The target is a bacterial Ig-like domain-containing protein from Streptomyces.

Target sequence: MATASITVKANHTSVKARESVTLAGHAKDAKTGTKLVLQHMHNGKWTTLHANTTVKKGGVFKLTEKLRTKGTEHLRVSTSDGKTHSPTVTVKVH

Starting nanobody binder, numbered sequentially: EVQLVESGGGLVQAGGSLRLSCVASGISSLGFIMAWYRQPPGNERDWVATIADSVTNYADSVKGRFTVSRDNAKNTLYLQMNSLEPEDTATYYCWDFMRDIWGQGTLVTVSS

This is the structural model for those sequences.
Amino acid sequence: MATASITVKANHTSVKARESVTLAGHAKDAKTGTKLVLQHMHNGKWTTLHANTTVKKGGVFKLTEKLRTKGTEHLRVSTSDGKTHSPTVTVKVH
Amino acid sequence: EVQLVESGGGLVQAGGSLRLSCVASGISSLGFIMAWYRQPPGNERDWVATIADSVTNYADSVKGRFTVSRDNAKNTLYLQMNSLEPEDTATYYCWDFMRDIWGQGTLVTVSS
């Protein structure tokens, strides 16, 4: 069964540089164990970051990322095959 | 202190319906992701349904019979259970995923 949608929310929408943000969400119809990756917008393109997680029973997931570069980060969670992505989460890094 | 309290369980005949409620106290809103689990007698706690904001997902065994919903104004999560079967007998728990908080459970017994 393919992942139908991914929803996600950050625990903070504003952090200091080098502080962590936790993204938690739900992957509808994803099998337990499905790998999800964190992506960010870089130069108009989505780039996969090292952070990843797996979908737990019930479709839920959590991941944590330290945001090092000041500015506005545009983040999303994606299936590793790239077929399904969450909406963009925006985190201000100051 | 944040607490979740389930209610609405009881004894019901097969084919019947129940609505479970889970009321959150000590917080201003339900978590973004809430879930129902159940623990049948002598078995492990098993996933029933998840609601993330308005997006829902169900275990195959309950699809089409159970509906999860939320009323954010009342800080209440609901589980509408229709066409109940004896194998639905369990203690039902609500779960706030991000806070990792469980309720105490409400017992549902479905007689044949």

All structures and outcomes here are computed predictions, and no binding has been measured.

Problem: Binder T50, in CDR2, touches target H26 and hydrogen-bonds to the target G58 backbone. Classify the predicted effect of T50N on binding as increased, decreased, or unchanged.

Solution: Increased, so this mutant becomes the parent sequence for subsequent mutations. N50 keeps the bond, while the pose shifts: binder I33 gains target A24 and V60, binder N57 bonds to target H26, and contacts with target V8 and K28 disappear. The repositioning may explain the gain.

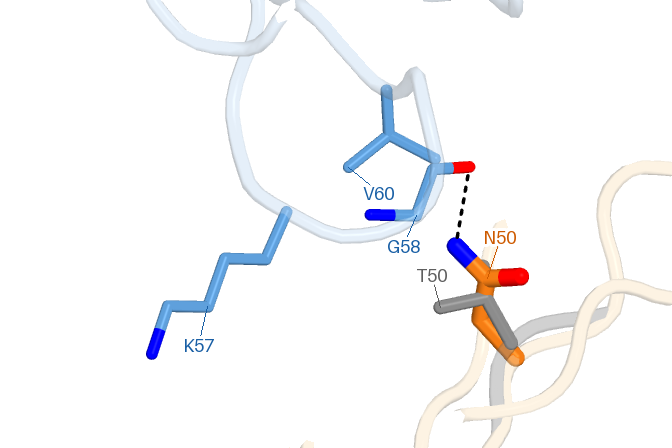
T50N near target K57, G58 and V60, overlaid on the new pose, with the old side chain gray, the new orange and target residues blue. These views use one predicted model apiece and draw its polar contacts as dashes; only those that persist from model to model count as bonds in the text.

Problem: Binder F32 (CDR1) contacts target K9 and A24, and binder V55 (CDR2) grazes target H26. In CDR3, F97 meets target K56 and V60 to K62, and M98 meets target N11, T22 and A24. For F32D/V55Q/F97Q/M98E, indicate the direction of any predicted change in binding.

Solution: Sharply downward. The binder cannot be reliably placed, probably because four hydrophobic side chains become polar or charged at once.

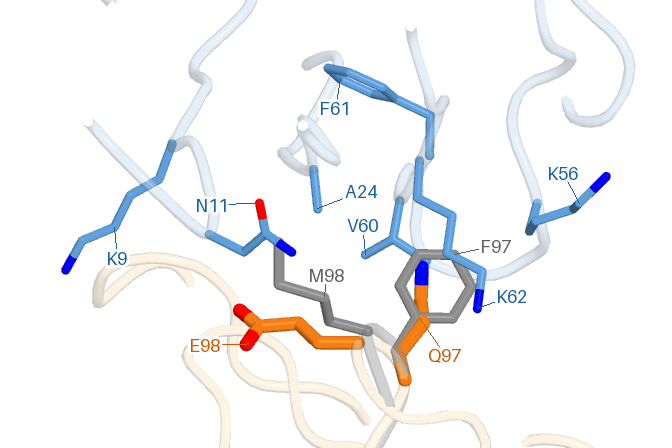
F97Q and M98E on the parent pose, near target N11, A24, V60 and K62.

Problem: Binder A52, in CDR2, rests against target H26. Characterise the predicted effect of A52Q on binding.

Solution: Unfavourable: binding suffers. Q52 hydrogen-bonds to target T7 and the H26 backbone, while binder N50 loses its packing against target G58. The contacts do not clearly explain the decline, but added hydrogen bonds evidently guarantee nothing.

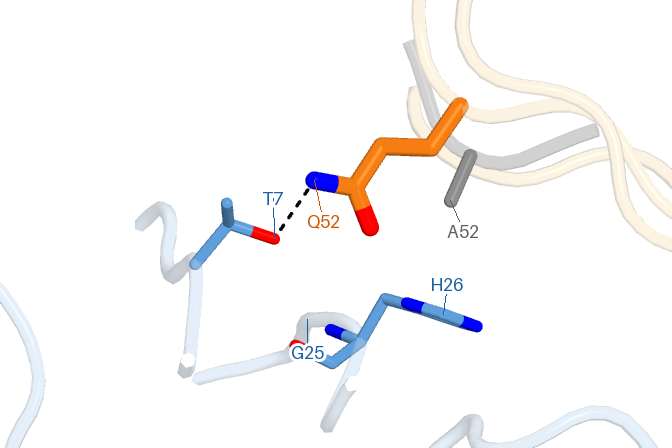
A52Q beside target T7, G25 and H26.

Problem: Binder I33 (CDR1) touches target A24, G25 and V60, and binder F97 covers target K56 and V60 to K62. Is I33P/F97L predicted to bind better?

Solution: Yes, binding goes up, and both mutations join the parent sequence. P33 keeps the same partners, L97 gives up only target K56, and binder F32 gains target A10 and N11. Proline may stiffen CDR1 in a useful shape, though neither mutation is tested alone.

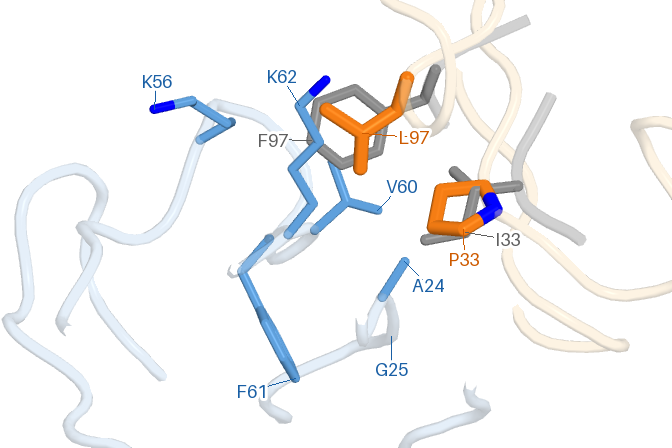
I33P and F97L with target A24, G25, K56 and V60 to K62.

Problem: In CDR1, binder G31 grazes target K9 and binder F32 lies against target K9 to N11. Binder N50 bonds to the backbone of target K57 and G58. What happens to predicted binding with G31N/F32L/N50K?

Solution: It gets much weaker, and no dependable complex emerges. Lysine may be too long for the backbone site, and losing the aromatic ring may add to the cost.

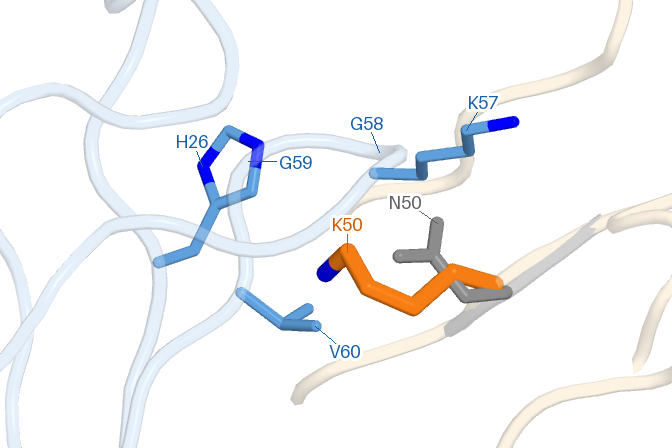
N50K on the parent pose, near target H26 and K57 to V60.

Problem: Binder N57, in CDR2, hydrogen-bonds to target H26 and the G58 backbone. Is predicted binding increased, decreased, or unchanged by N57D?

Solution: Essentially unchanged, and the mutation is not kept. D57 touches target G58 but loses both bonds. New contacts, from binder N50 to target V60 and binder W95 to target K56, may compensate.

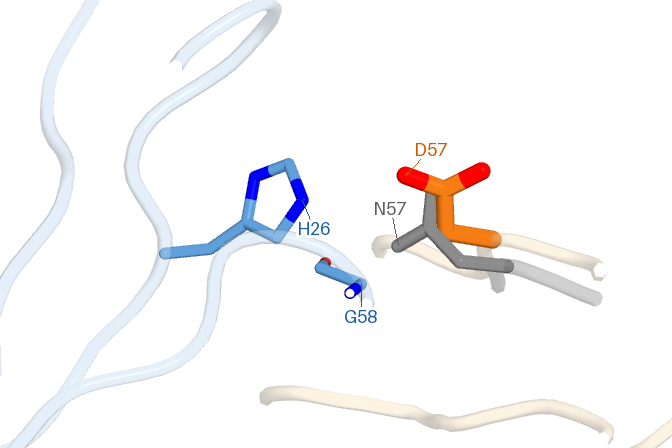
N57D beside target H26 and G58.

Problem: Binder F32 contacts target K9 to N11, and binder N57 bonds to target H26 and G58. In CDR3, L97 covers target V60 to K62 and R99 brushes target K62. For F32P/N57S/L97H/R99F, which way does predicted binding move, if at all?

Solution: Steeply downward. S57 keeps both bonds and H97 adds one to the target F61 backbone, but P32 only skims target K9 and F99 has no lasting partner. Lost hydrophobic packing at binder positions 32 and 97 is a plausible cause.

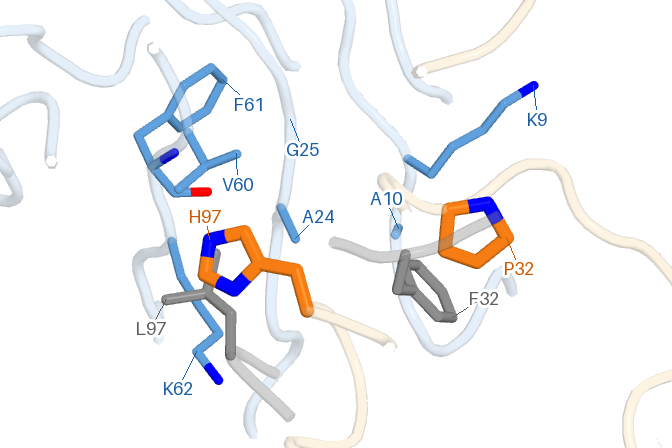
F32P and L97H with target K9, A10, A24 and V60 to K62.

Problem: Binder N57 bonds to target H26 and G58, while CDR3 residues R99 and D100 scarcely reach target K62. Characterise the predicted effect of N57S/R99Q/D100E.

Solution: Favourable: binding improves, and all three enter the parent sequence. S57 keeps the bond to target G58, Q99 makes no stable contact, and E100 forms a salt bridge with target K62. Binder W95 and L97 also gain target K56. Glutamate's extra reach may be what helps, although its contribution is not isolated.

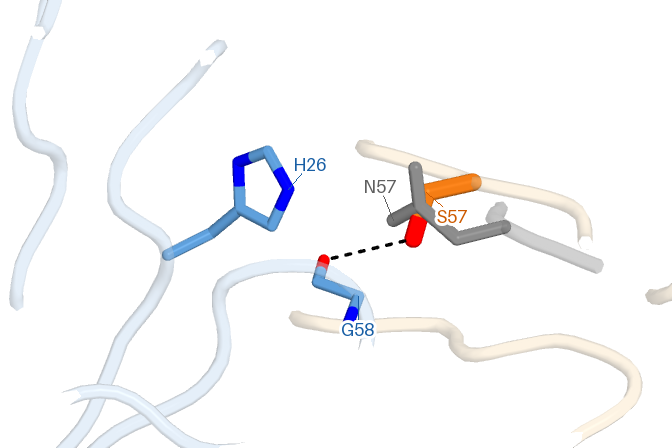
N57S beside target H26 and G58.

Problem: Binder L97 sits against target K56, V60, F61 and K62. Does L97F improve predicted binding?

Solution: No, it is expected to bind far worse. F97 keeps its backbone bond to target K62 but no longer packs against that residue or target F61, and binder N50 loses its bond to target G58. The larger ring seems to fit poorly in this particular parent sequence.

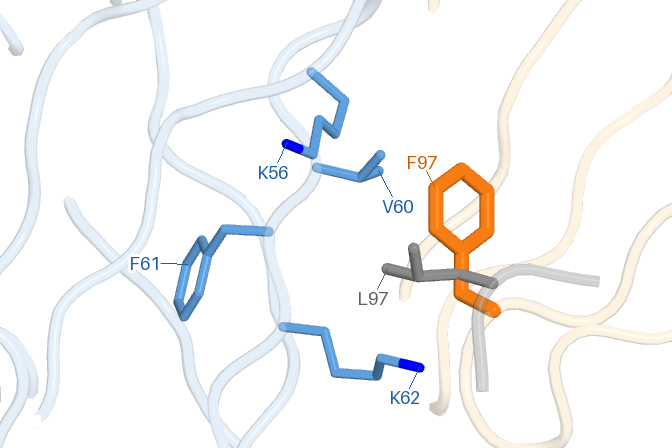
L97F with target K56, V60, F61 and K62.

Problem: Binder N50 bonds to the target K57 and G58 backbone, and binder A52 lightly touches target G25, H26 and V60. Binder S54 (CDR2) has no regular partner, while binder L97 covers target K56 and V60 to K62. What happens to predicted binding with N50T/A52Q/S54G/L97F?

Solution: It improves, and this mutant becomes the parent sequence. T50 contacts target H26 and G58, Q52 bonds to target T7 and the A24 and H26 backbone, and G54 stays free. F97 covers target A24 and V60 to K62, and binder V55 gains target T7 and K28. A52Q and L97F each hurt alone in earlier parents, so their value appears to depend on context, perhaps because T50 and a flexible G54 let CDR2 settle differently.

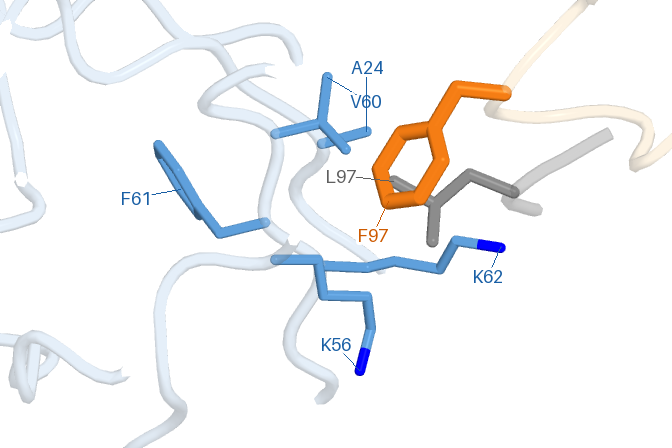
L97F with target A24, K56 and V60 to K62.

Problem: Binder P33 touches target A24, G25 and V60, binder S57 bonds to target H26, and binder F97 covers target A24 and V60 to K62. Classify predicted binding after P33K/S57I/F97Y as increased, decreased, or unchanged.

Solution: Greatly decreased, with no trustworthy placement of the binder. Lysine brings charge to a nonpolar patch, isoleucine removes a hydrogen-bonding group, and tyrosine adds a hydroxyl that needs room. Any of these could contribute.

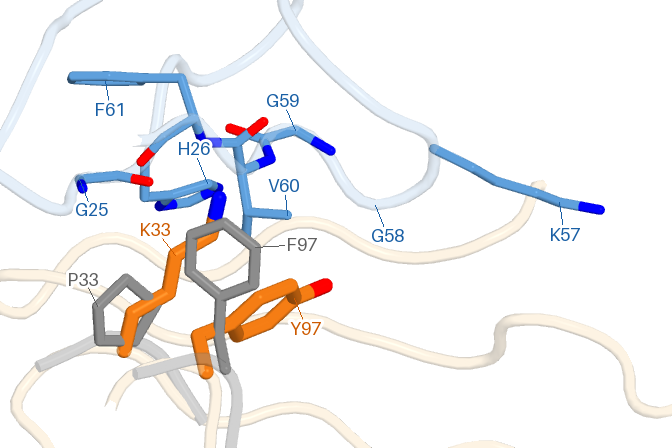
P33K and F97Y on the parent pose, near target G25, H26, V60 and F61.

Problem: Binder T50 bonds to target G58, and binder Q52 to target T7, A24 and H26. Binder V55 touches target T7, H26 and K28, and binder E100 pairs with target K62. For T50Q/Q52R/V55A/E100G, indicate the direction of any predicted change.

Solution: Downward: binding deteriorates severely, and the pose is uncertain. Longer side chains at 50 and 52 may crowd the interface, while alanine offers less packing and glycine cannot form a salt bridge.

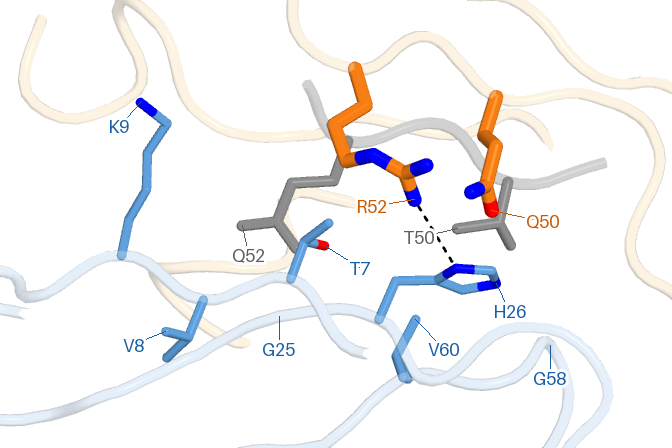
T50Q and Q52R near target T7, K9, H26 and G58.

Problem: Binder F32 lies across target K9, A10, N11 and A24, and binder D53 (CDR2) grazes target T7 and V8. Characterise the predicted effect of F32N/D53P.

Solution: Strongly unfavourable, leaving no convincing bound arrangement. Asparagine probably cannot replace the ring's broad surface, and proline may distort CDR2.

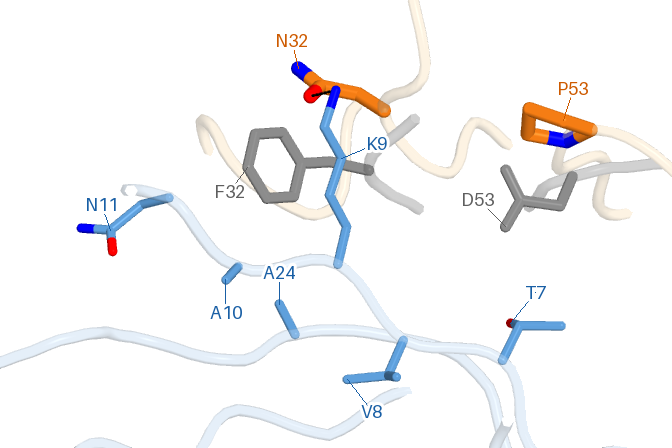
F32N and D53P with target T7 to N11 and A24.

Problem: Binder M98 rests on target N11 and T22. Is M98Y expected to make the binder bind better?

Solution: No, binding stays about the same, and the parent sequence keeps methionine. Y98 hydrogen-bonds to target N11 and, through its backbone, to target K62, but loses target T22. These changes may cancel out.

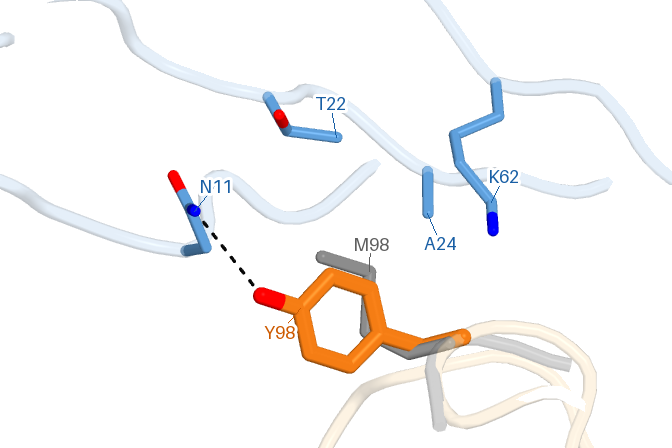
M98Y with target N11, T22, A24 and K62.

Problem: Binder L30 (CDR1) brushes target K9, binder V55 contacts target T7, H26 and K28, and binder M98 meets target N11 and T22. What happens to predicted binding with L30W/V55K/M98H?

Solution: It gets far weaker. All three new side chains make only glancing contact, and binder P33 loses target V60. The likely cost is lost packing at 55 and 98, and K55 may also be repelled by target K28.

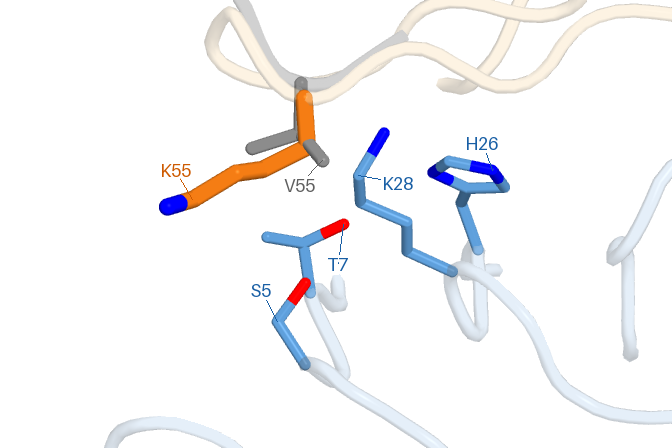
V55K near target S5, T7, H26 and K28.

Problem: Binder Q52 bonds to target T7 and the A24 and H26 backbone, and binder M98 touches target N11 and T22. Classify predicted binding after Q52A/M98F as increased, decreased, or unchanged.

Solution: Decreased by a wide margin. A52 merely touches target H26, whereas F98 keeps methionine's partners. Since tyrosine is tolerated at 98, losing glutamine's bonds is the likelier cause in this parent sequence, though the two mutations are not separated.

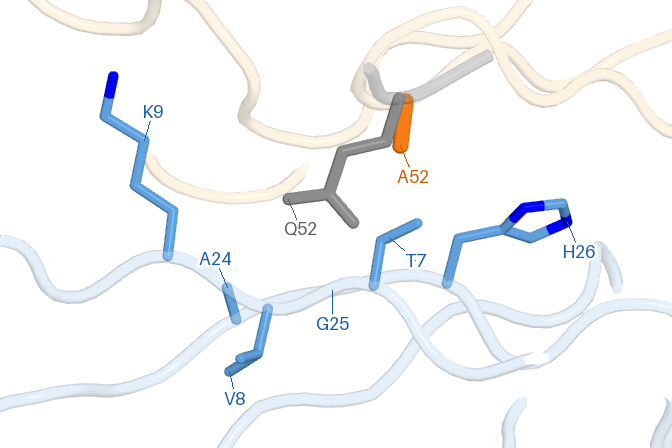
Q52A near target T7, A24, G25 and H26.

The best design overall is the N50T/A52Q/S54G/L97F mutant, which is predicted to bind far better than the start. Its net mutations are I33P, A52Q, S54G, N57S, R99Q and D100E, since positions 50 and 97 return to their original residues.

Final sequence: EVQLVESGGGLVQAGGSLRLSCVASGISSLGFPMAWYRQPPGNERDWVATIQDGVTSYADSVKGRFTVSRDNAKNTLYLQMNSLEPEDTATYYCWDFMQEIWGQGTLVTVSS

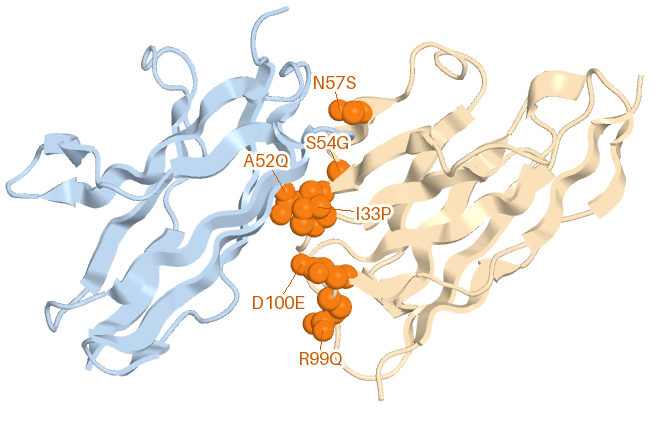
The final complex, with the target pale blue, the binder pale orange and side chains that differ from the start as orange spheres.

The predictions favour hydrophobic cover across the target's strands. Binder position 32 suits phenylalanine, against target K9 to N11 and A24, and binder position 33 suits proline, against target A24, G25 and V60. Target V60 to K62 takes leucine or phenylalanine at binder position 97, depending on the surrounding sequence. Valine at 55 and methionine or tyrosine at 98 extend the binder's packing, and its framework W47 rests on target K57 and G58.

They also favour polar groups of suitable reach: small binder T50 and S57 beside target G58 and H26, binder E100 opposite target K62, and binder Q52 bonding to target T7 and nearby backbone, though that glutamine appears helpful only with its accompanying mutations. They argue against replacing binder F32, putting strongly polar residues at 97, or adding positive charge at 33, 50, 52 or 55 against this lysine-rich face. Each of these cautions is inferred from mutants carrying several mutations.